# Shaping a Minibinder for a DUF6916 Protein

A tryptophan, with its broad double ring and an NH that can donate a hydrogen bond, is the most distinctive residue of our site. It sits on a strand of the target, a DUF6916 domain-containing protein from Marinimicrobium. Every structure and binding outcome here comes from a computer prediction, and none has been measured.

Our target: MNELKYDTFKKLEGQQVEVCDANGQQVPMKVKTVDKYDMQSSQWLGWSMLLETDQPLSVADGSYQLKHPTIGEPLLHLSAKGEAYYEIVVTEACDAE

Our starting minibinder, 65 residues long: SKALNAAILKMKDKNGYYFELGINAYIDGDIYQYYERLDGVTLTPDERKKLAIEVLKILAKELEQ

Predicted complex (target, then binder):
């Protein structure tokens, strides 16, 4: 059971994660930024994680398993942002814990 | 989830065309995903950020009431 929490993912800035594509290939990507959006909500948090790579995935947009000891192996949707970047957009409850 | 689908439908109605964005919503311990993309539609980084914020605000309103 993988929690999708900003504070957990923020710890990954500057580190590498493995991204597993649909063909079973694992592609290393650097976590460039993890930033909050200004949501103007007291109950919901929106944030994004930007991944940088020089090894494009075989499928540009899609759901991929991210692997890192800190987050486990969550299945997350990645959106391509040009050839070298992927973005993960997340929303979560502010006081879920 | 119903709230995520409602937010997406309201966004499509408001903007009049599809958008290039995937969303991961962490709701009640589960991850829900929505993604839609039209070929030939390209957004600038600022446009993507504004779109993401707008969709997430609509989703938050649907989840709050």
């Amino acid at each position: 059971m993988n929690e999708l929490k900003y504070d957990t993912f923020k710890k990954l800035e500057g580190q590498q994660v493995e991204v597993c594509d649909a063909n079973g290939q694992q592609v290393p990507m650097k976590v460039k930024t993890v930033d909050k959006y200004d949501m103007q909500s007291s109950q919901w948090l929106g944030w994004s994680m930007l991944l940088e790579t020089d090894q494009p995935l075989s499928v540009a947009d899609g759901s991929y398993q991210l692997k890192h000891p800190t987050i486990g192996e969550p299945l997350l949707h990645l959106s391509a942002k040009g050839e070298a970047y992927y973005e993960i957009v997340v929303t979560e409850a502010c006081d879920a814990e | 989830s119903k709230a995520l689908n409602a937010a997406i439908l309201k966004m499509k109605d408001k903007n009049g065309y599809y958008f290039e964005l995937g969303i991961n919503a962490y709701i009640d311990g589960d991850i829900y995903q929505y993604y839609e993309r039209l070929d030939g539609v390209t957004l600038t980084p600022d446009e993507r950020k504004k779109l993401a914020i707008e969709v997430l605000k609509i989703l938050a309103k649907e989840l709050e009431q």

Each round makes its swaps in the best binder so far, which we call the baseline.

## Round 1: A25N, I53H, L63A

Do A25N, I53H and L63A cost us anything in binding? Yes, a great deal of predicted binding is lost. In the baseline's helix, Ile53 rests on target Tyr37 and Leu63 on target Trp44, while Ala25, on its second strand, grazes target Thr91.

The variant cannot be placed reliably on the target. We can only infer that a more polar histidine and a shorter alanine may cover those aromatic rings poorly.

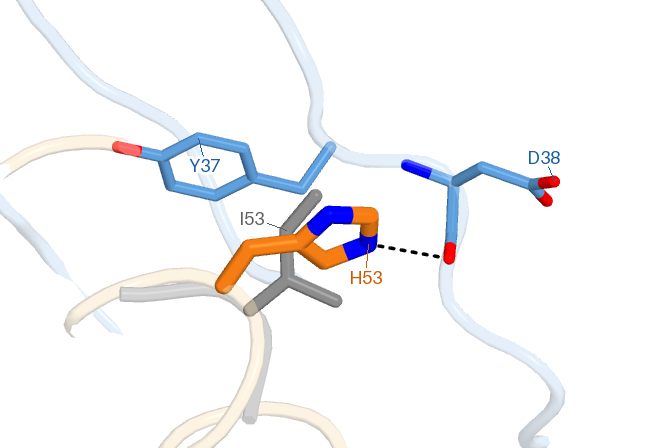
I53H near target Tyr37 and Asp38, with the old side chain gray, the new one orange and target residues blue. Dashes in these pictures mark polar contacts in a single prediction; the text follows the consensus of the predictions, so the two can differ.

## Round 2: R37Y, L56D, L63I

How would binding shift with R37Y, L56D and L63I? It would likely weaken sharply. Arg37, on the binder's third strand, starts with a salt bridge to target Asp61. In the helix, Leu56 lies against target Tyr37, Met39 and Thr91, and Leu63 against target Trp44.

No trustworthy arrangement emerges. Removing the bridge and putting a charge in a largely nonpolar patch are both plausible causes.

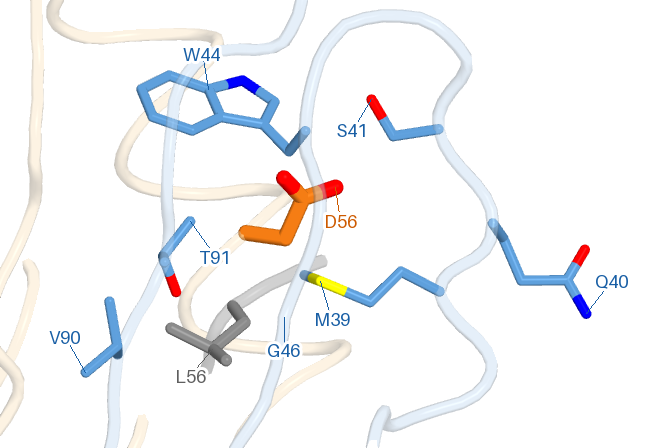
L56D with target Met39, Trp44, Val90 and Thr91.

## Round 3: I31R, L56I

Should we consider I31R with L56I a downgrade? Yes, it is a predicted downgrade. Ile31, on the binder's third strand, meets target Leu4 and Leu76, greasy neighbours for an arginine. L56I keeps the helix position hydrophobic but moves its branch toward the backbone. The new placement is uncertain, so contacts cannot tell us which matters.

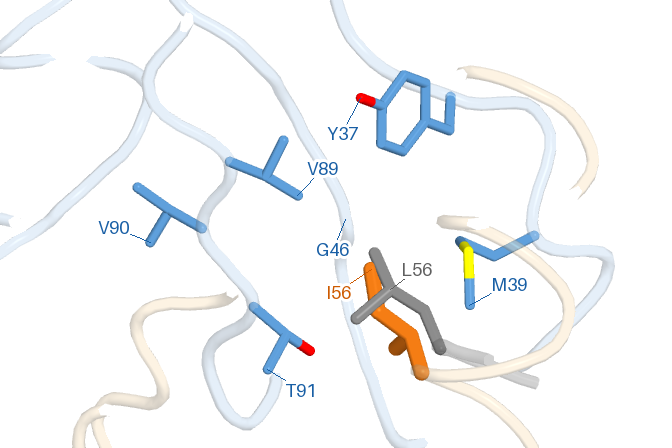
L56I with target Tyr37, Met39 and Thr91.

## Round 4: I31F, R48P

Would I31F and R48P be expected to raise or lower binding? Raise it, most likely, and by a lot. Binder Phe31 lies on target Leu75, where isoleucine met Leu4 and Leu76. In the helix, Pro48 gives up arginine's contact with target Lys81.

The whole binder shifts. On its first strand, Lys2 now meets target Trp44 and pairs backbones with Ala93, and binder Ala3 reaches target Leu4. Meanwhile, binder Asn24 loses its hydrogen bonds to the backbone of target His77 and Val89. This rearrangement may explain the gain, though neither swap is tested alone. Both enter the baseline.

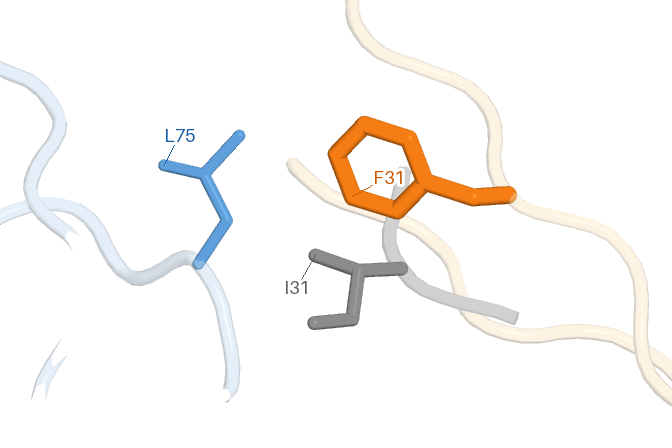
I31F beside target Leu75, with the old binder laid onto the new pose.

## Round 5: A7V, Y26V, E64R

What happens if we go with A7V, Y26V and E64R? Predicted binding gets much weaker. Val7, on the binder's first strand, keeps target His77 and adds Ser79. But binder Tyr26 had leaned on target Leu4 and hydrogen-bonded to the Leu75 backbone, whereas valine hardly reaches the target.

Helix residue Glu64 had hydrogen-bonded to target Ser41 and Trp44, and arginine finds no lasting partner. Either loss could outweigh the added packing.

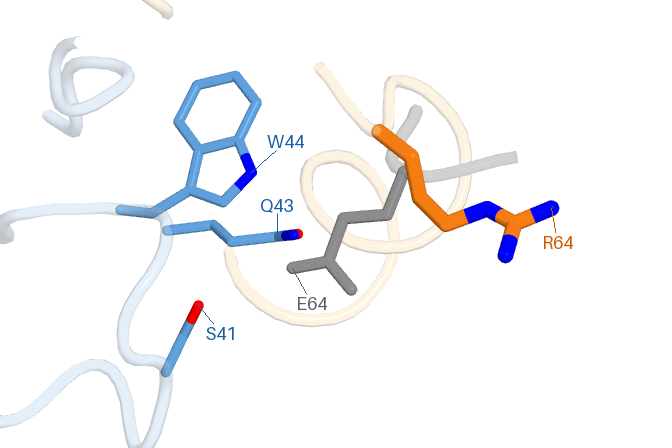
E64R with target Ser41, Gln43 and Trp44.

## Round 6: M11Q, D30K

Is there a price for M11Q and D30K? No, modelled binding holds about level. First-strand position 11 only brushes target Asp61 as either residue, and third-strand position 30 has no stable contact with either charge. There is apparently little to disturb, and we keep the baseline.

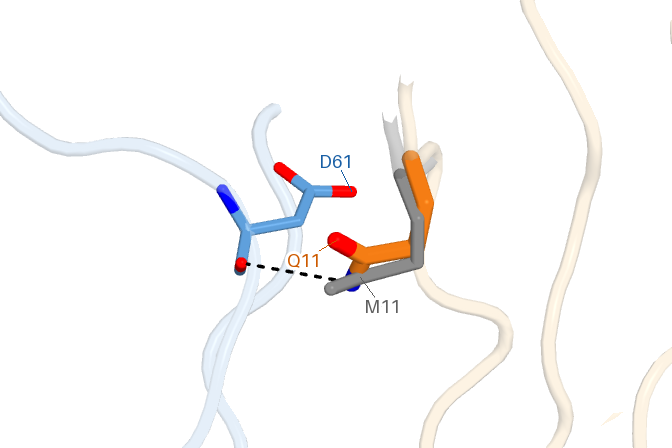
M11Q beside target Asp61.

## Round 7: D39E, E62I

How would binding move if the binder took on D39E and E62I? It would probably not move. Neither loop position 39 nor helix position 62 engages the target steadily, before or after, which may be why even removing a charge is tolerated. The baseline stays.

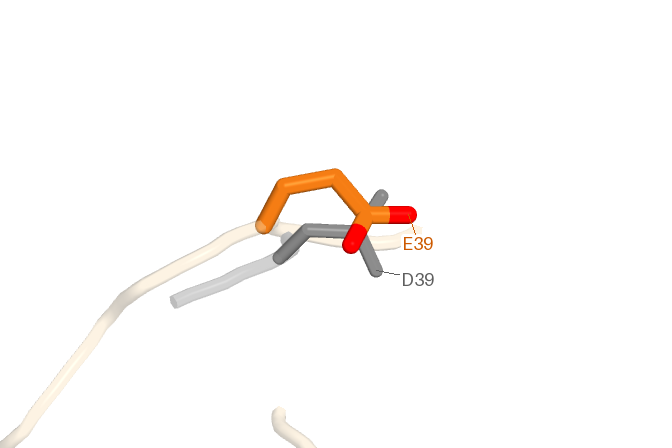
D39E, with no target residue near enough to draw.

## Round 8: M11Q, D39E, P48R

Is the variant with M11Q, D39E and P48R a step down? No, it is a predicted step up, and all three swaps join the baseline. Binder Gln11 still skims target Asp61, and binder Glu39 remains unengaged.

Where proline had no partner, the restored Arg48 forms a salt bridge with target Asp61 and a hydrogen bond to the Ala80 backbone. Binder Pro45 and Asp46 also engage target Lys81, the latter through a salt bridge, although binder Lys49 brings a like charge close. The new contacts cluster around position 48, but P48R is never tested alone.

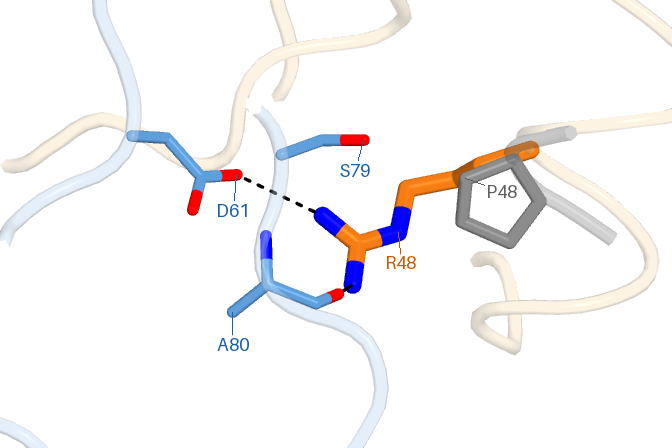
P48R with target Asp61, Ser79 and Ala80.

## Round 9: N5L, F31E, A60G

Should we expect N5L, F31E and A60G to raise binding or lower it? Lower it, most likely. Asn5, on the binder's first strand, hydrogen-bonds to the backbone of target His77 and Val89. Leucine nestles against target Leu4, Leu76 and Val90, but has no amide to make those bonds.

Binder Glu31 almost lets go of target Leu75, and binder Gly60 keeps its backbone bond to target Trp44 but loses alanine's packing. Each loss may contribute.

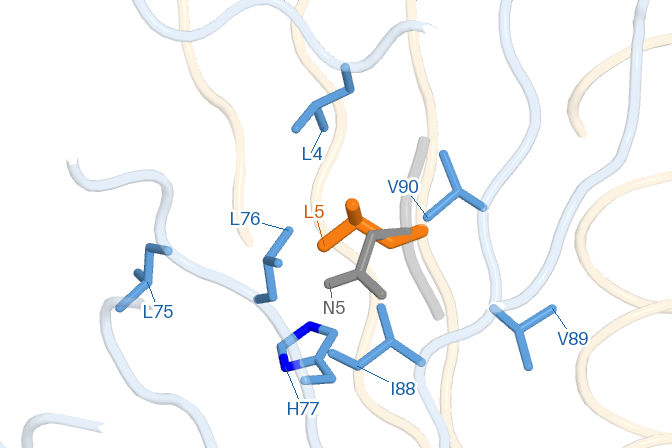
N5L with target Leu4, Leu76, His77, Val89 and Val90.

## Round 10: N5M, E64M

What becomes of binding with N5M and E64M? It is predicted to weaken. Binder Met5 still touches target Leu76 and His77, and binder Met64 still touches target Gln43 and Trp44, yet the hydrogen bonds at both positions disappear. This suggests that nonpolar contact is an inadequate substitute at one or both sites.

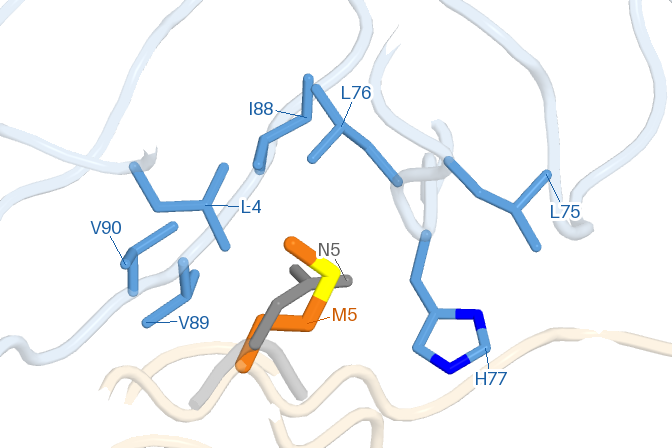
N5M with target Leu76, His77, Val89 and Val90.

## Round 11: A7T, A60I

Do A7T and A60I cost us anything? Yes, computed binding falls. Binder Thr7 adds a hydrogen bond to the backbone of target His77 and reaches Ser79. In the helix, Ile60 adds target Met39 but loses alanine's backbone bond to Trp44.

Binder Leu56 also leaves target Val89 and Val90, and binder Glu64 loses its bond to target Trp44. Perhaps the extra bulk unseats the helix.

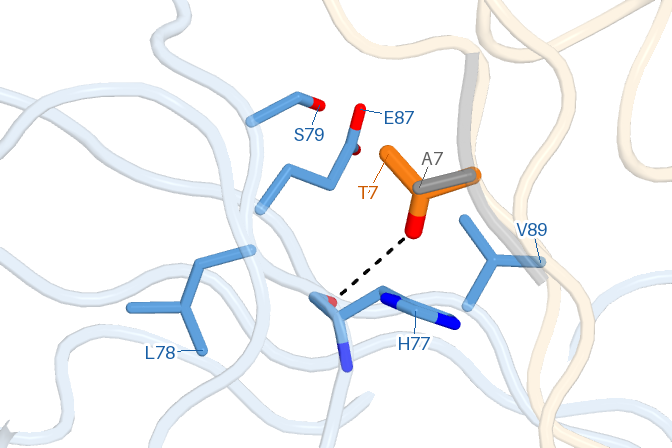
A7T with target His77 and Ser79.

## Round 12: Y35P, L56I

How would binding respond to Y35P and L56I? It would likely weaken. Tyr35, on the binder's third strand, rests against target His77. Proline loses that contact and, lacking a backbone NH, may disturb the strand.

Binder Ile56 retains target Val89, Val90 and Thr91 and adds Met39. It has now appeared in two losing variants, but its own contacts reveal no defect.

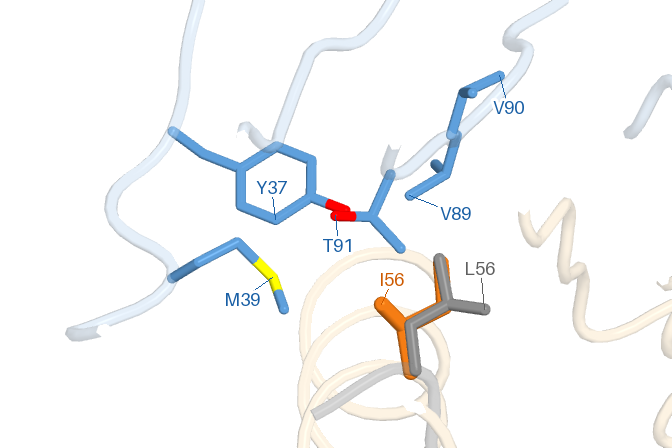
L56I with target Met39, Val89, Val90 and Thr91.

## Round 13: A3E, R48F

Does A3E with R48F count as a downgrade? Yes, according to the prediction. On the first strand, Glu3 keeps alanine's contacts with target Leu4 and Glu92 and adds a salt bridge to target Lys5.

Binder Phe48, however, cannot reproduce arginine's bonds to target Asp61 and Ala80, and binder Asp46 loses its bridge to target Lys81. The new charge pair may not repay these losses.

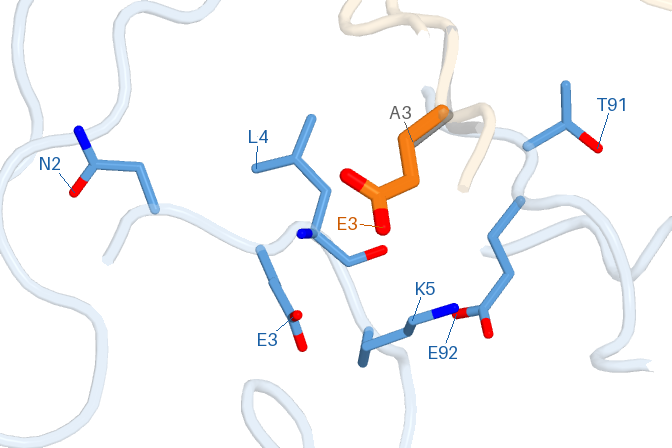
A3E with target Leu4, Lys5 and Glu92.

## Round 14: K10P, Q11K, F31V

Would K10P, Q11K and F31V push expected binding up or down? Down, most likely. Binder Lys10 uses its backbone to hydrogen-bond with target Asp61, which proline merely touches. Next door, Lys11 loses glutamine's faint contact with that aspartate, and binder Val31 no longer holds target Leu75. The lost bond and lost ring are both reasonable suspects.

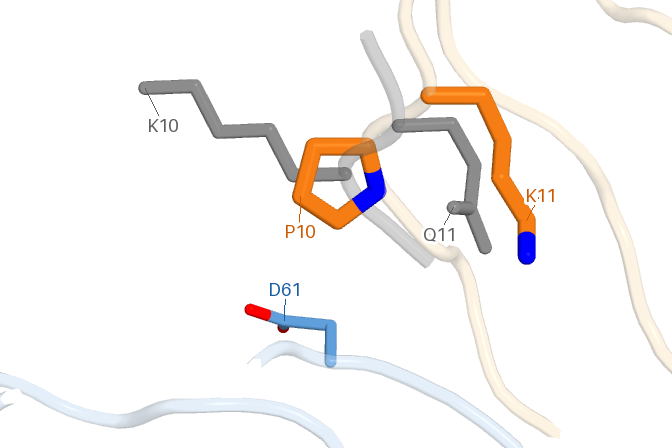
K10P and Q11K beside target Asp61.

## Round 15: F31M, I53P, L63E

What happens if we choose F31M, I53P and L63E? Modelled binding drops steeply. Yet binder Met31, Pro53 and Glu63 still meet target Leu75, Tyr37 and Trp44 respectively, so these contacts explain little.

Proline may distort the helix, and glutamate may suit the tryptophan less well than leucine does. Consistent with a disturbed helix, binder Pro45 and Asp46 lose their hold on target Lys81.

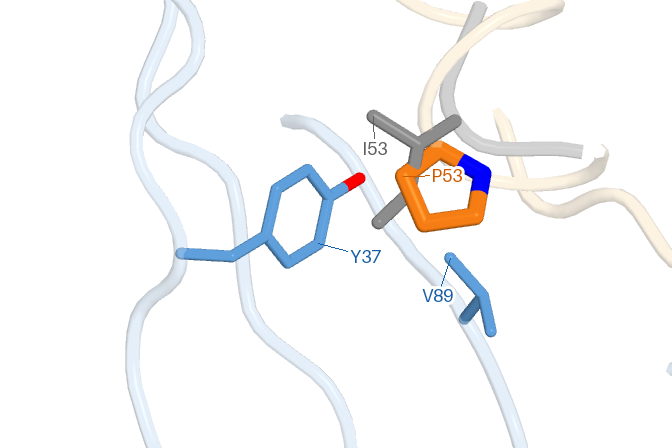
I53P with target Tyr37 and Val89.

## Round 16: S1G, L9D

Do we give anything up with S1G and L9D? Yes, predicted binding is reduced. At the binder's tip, glycine loses only a glancing contact with target Glu3.

On the first strand, Leu9 had covered target Asp61, Gly62 and His77. Aspartate hydrogen-bonds to that histidine but sets its negative charge beside Asp61, so repulsion is a plausible cause.

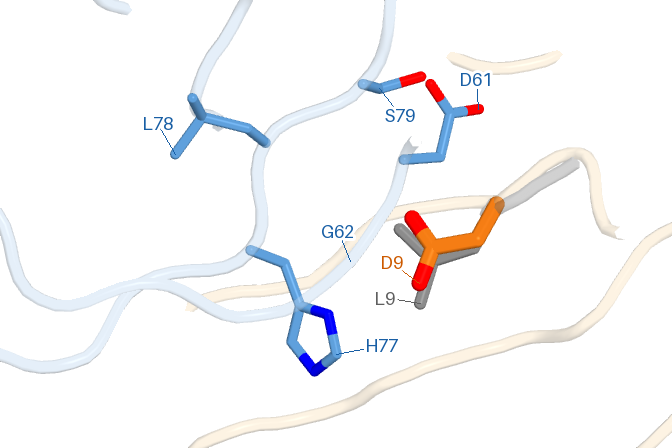
L9D with target Asp61, Gly62 and His77.

## Round 17: K2Y, N5Y

How would binding shift with K2Y and N5Y? It would likely weaken greatly. Binder Tyr2 preserves lysine's contact with target Trp44 and its backbone pairing with Ala93.

Binder Tyr5 lies among target Leu4, Leu76, Ile88 and Val90, but forfeits asparagine's bonds to the target backbone. Every replacement of binder Asn5 loses these bonds and fares worse, though always alongside other swaps.

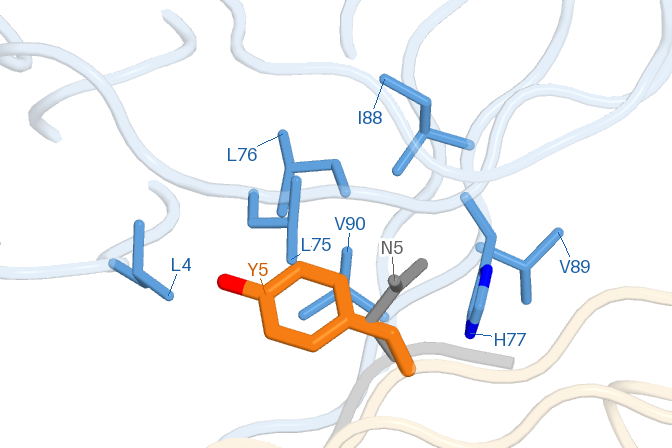
N5Y with target Leu4, Leu76, Ile88 and Val90.

## What does this target want?

The best design is the baseline from round 8, predicted to bind far better than the start. It carries M11Q, I31F and D39E, with position 48 back to arginine.

Its sequence: SKALNAAILKQKDKNGYYFELGINAYIDGDFYQYYERLEGVTLTPDERKKLAIEVLKILAKELEQ

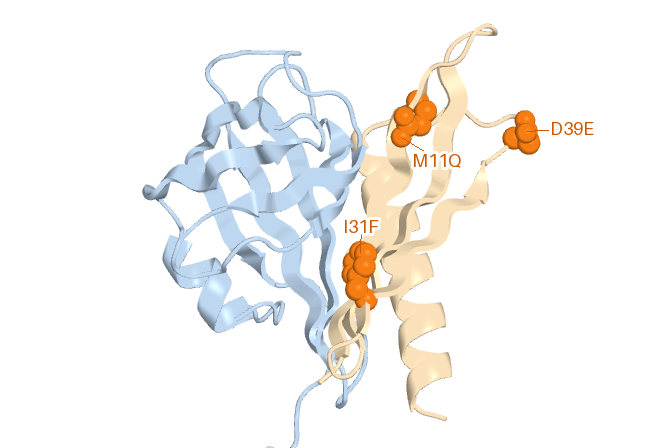
The final complex, with the target pale blue, the binder pale orange and side chains that differ from the start as orange spheres.

Because swaps always came in groups, our lessons about single positions remain inferences. The predictions favor a first strand that pairs its backbone, at positions 2, 4 and 6, with target Ala93, Thr91 and Val89. Along it, they favor asparagine at 5 to bond with the target backbone, leucine at 9, and a residue at 10 whose backbone can bond to target Asp61. On the other strands, they favor aromatic rings at 26, 31 and 35, against target Leu4, Leu75 and His77.

In the helix, they favor Asp46 and Arg48 opposite target Lys81 and Asp61, hydrophobic Ile53 on target Tyr37, and Leu56 over target Val89 to Thr91. Around target Trp44, they favor the binder's small Ala60, nonpolar Leu63 and hydrogen-bonding Glu64.

They disfavor proline at binder positions 10, 35 and 53, negative charge beside target Asp61 or in place of hydrophobic contacts, and trading the hydrogen bonds at positions 5 and 64 for nonpolar bulk.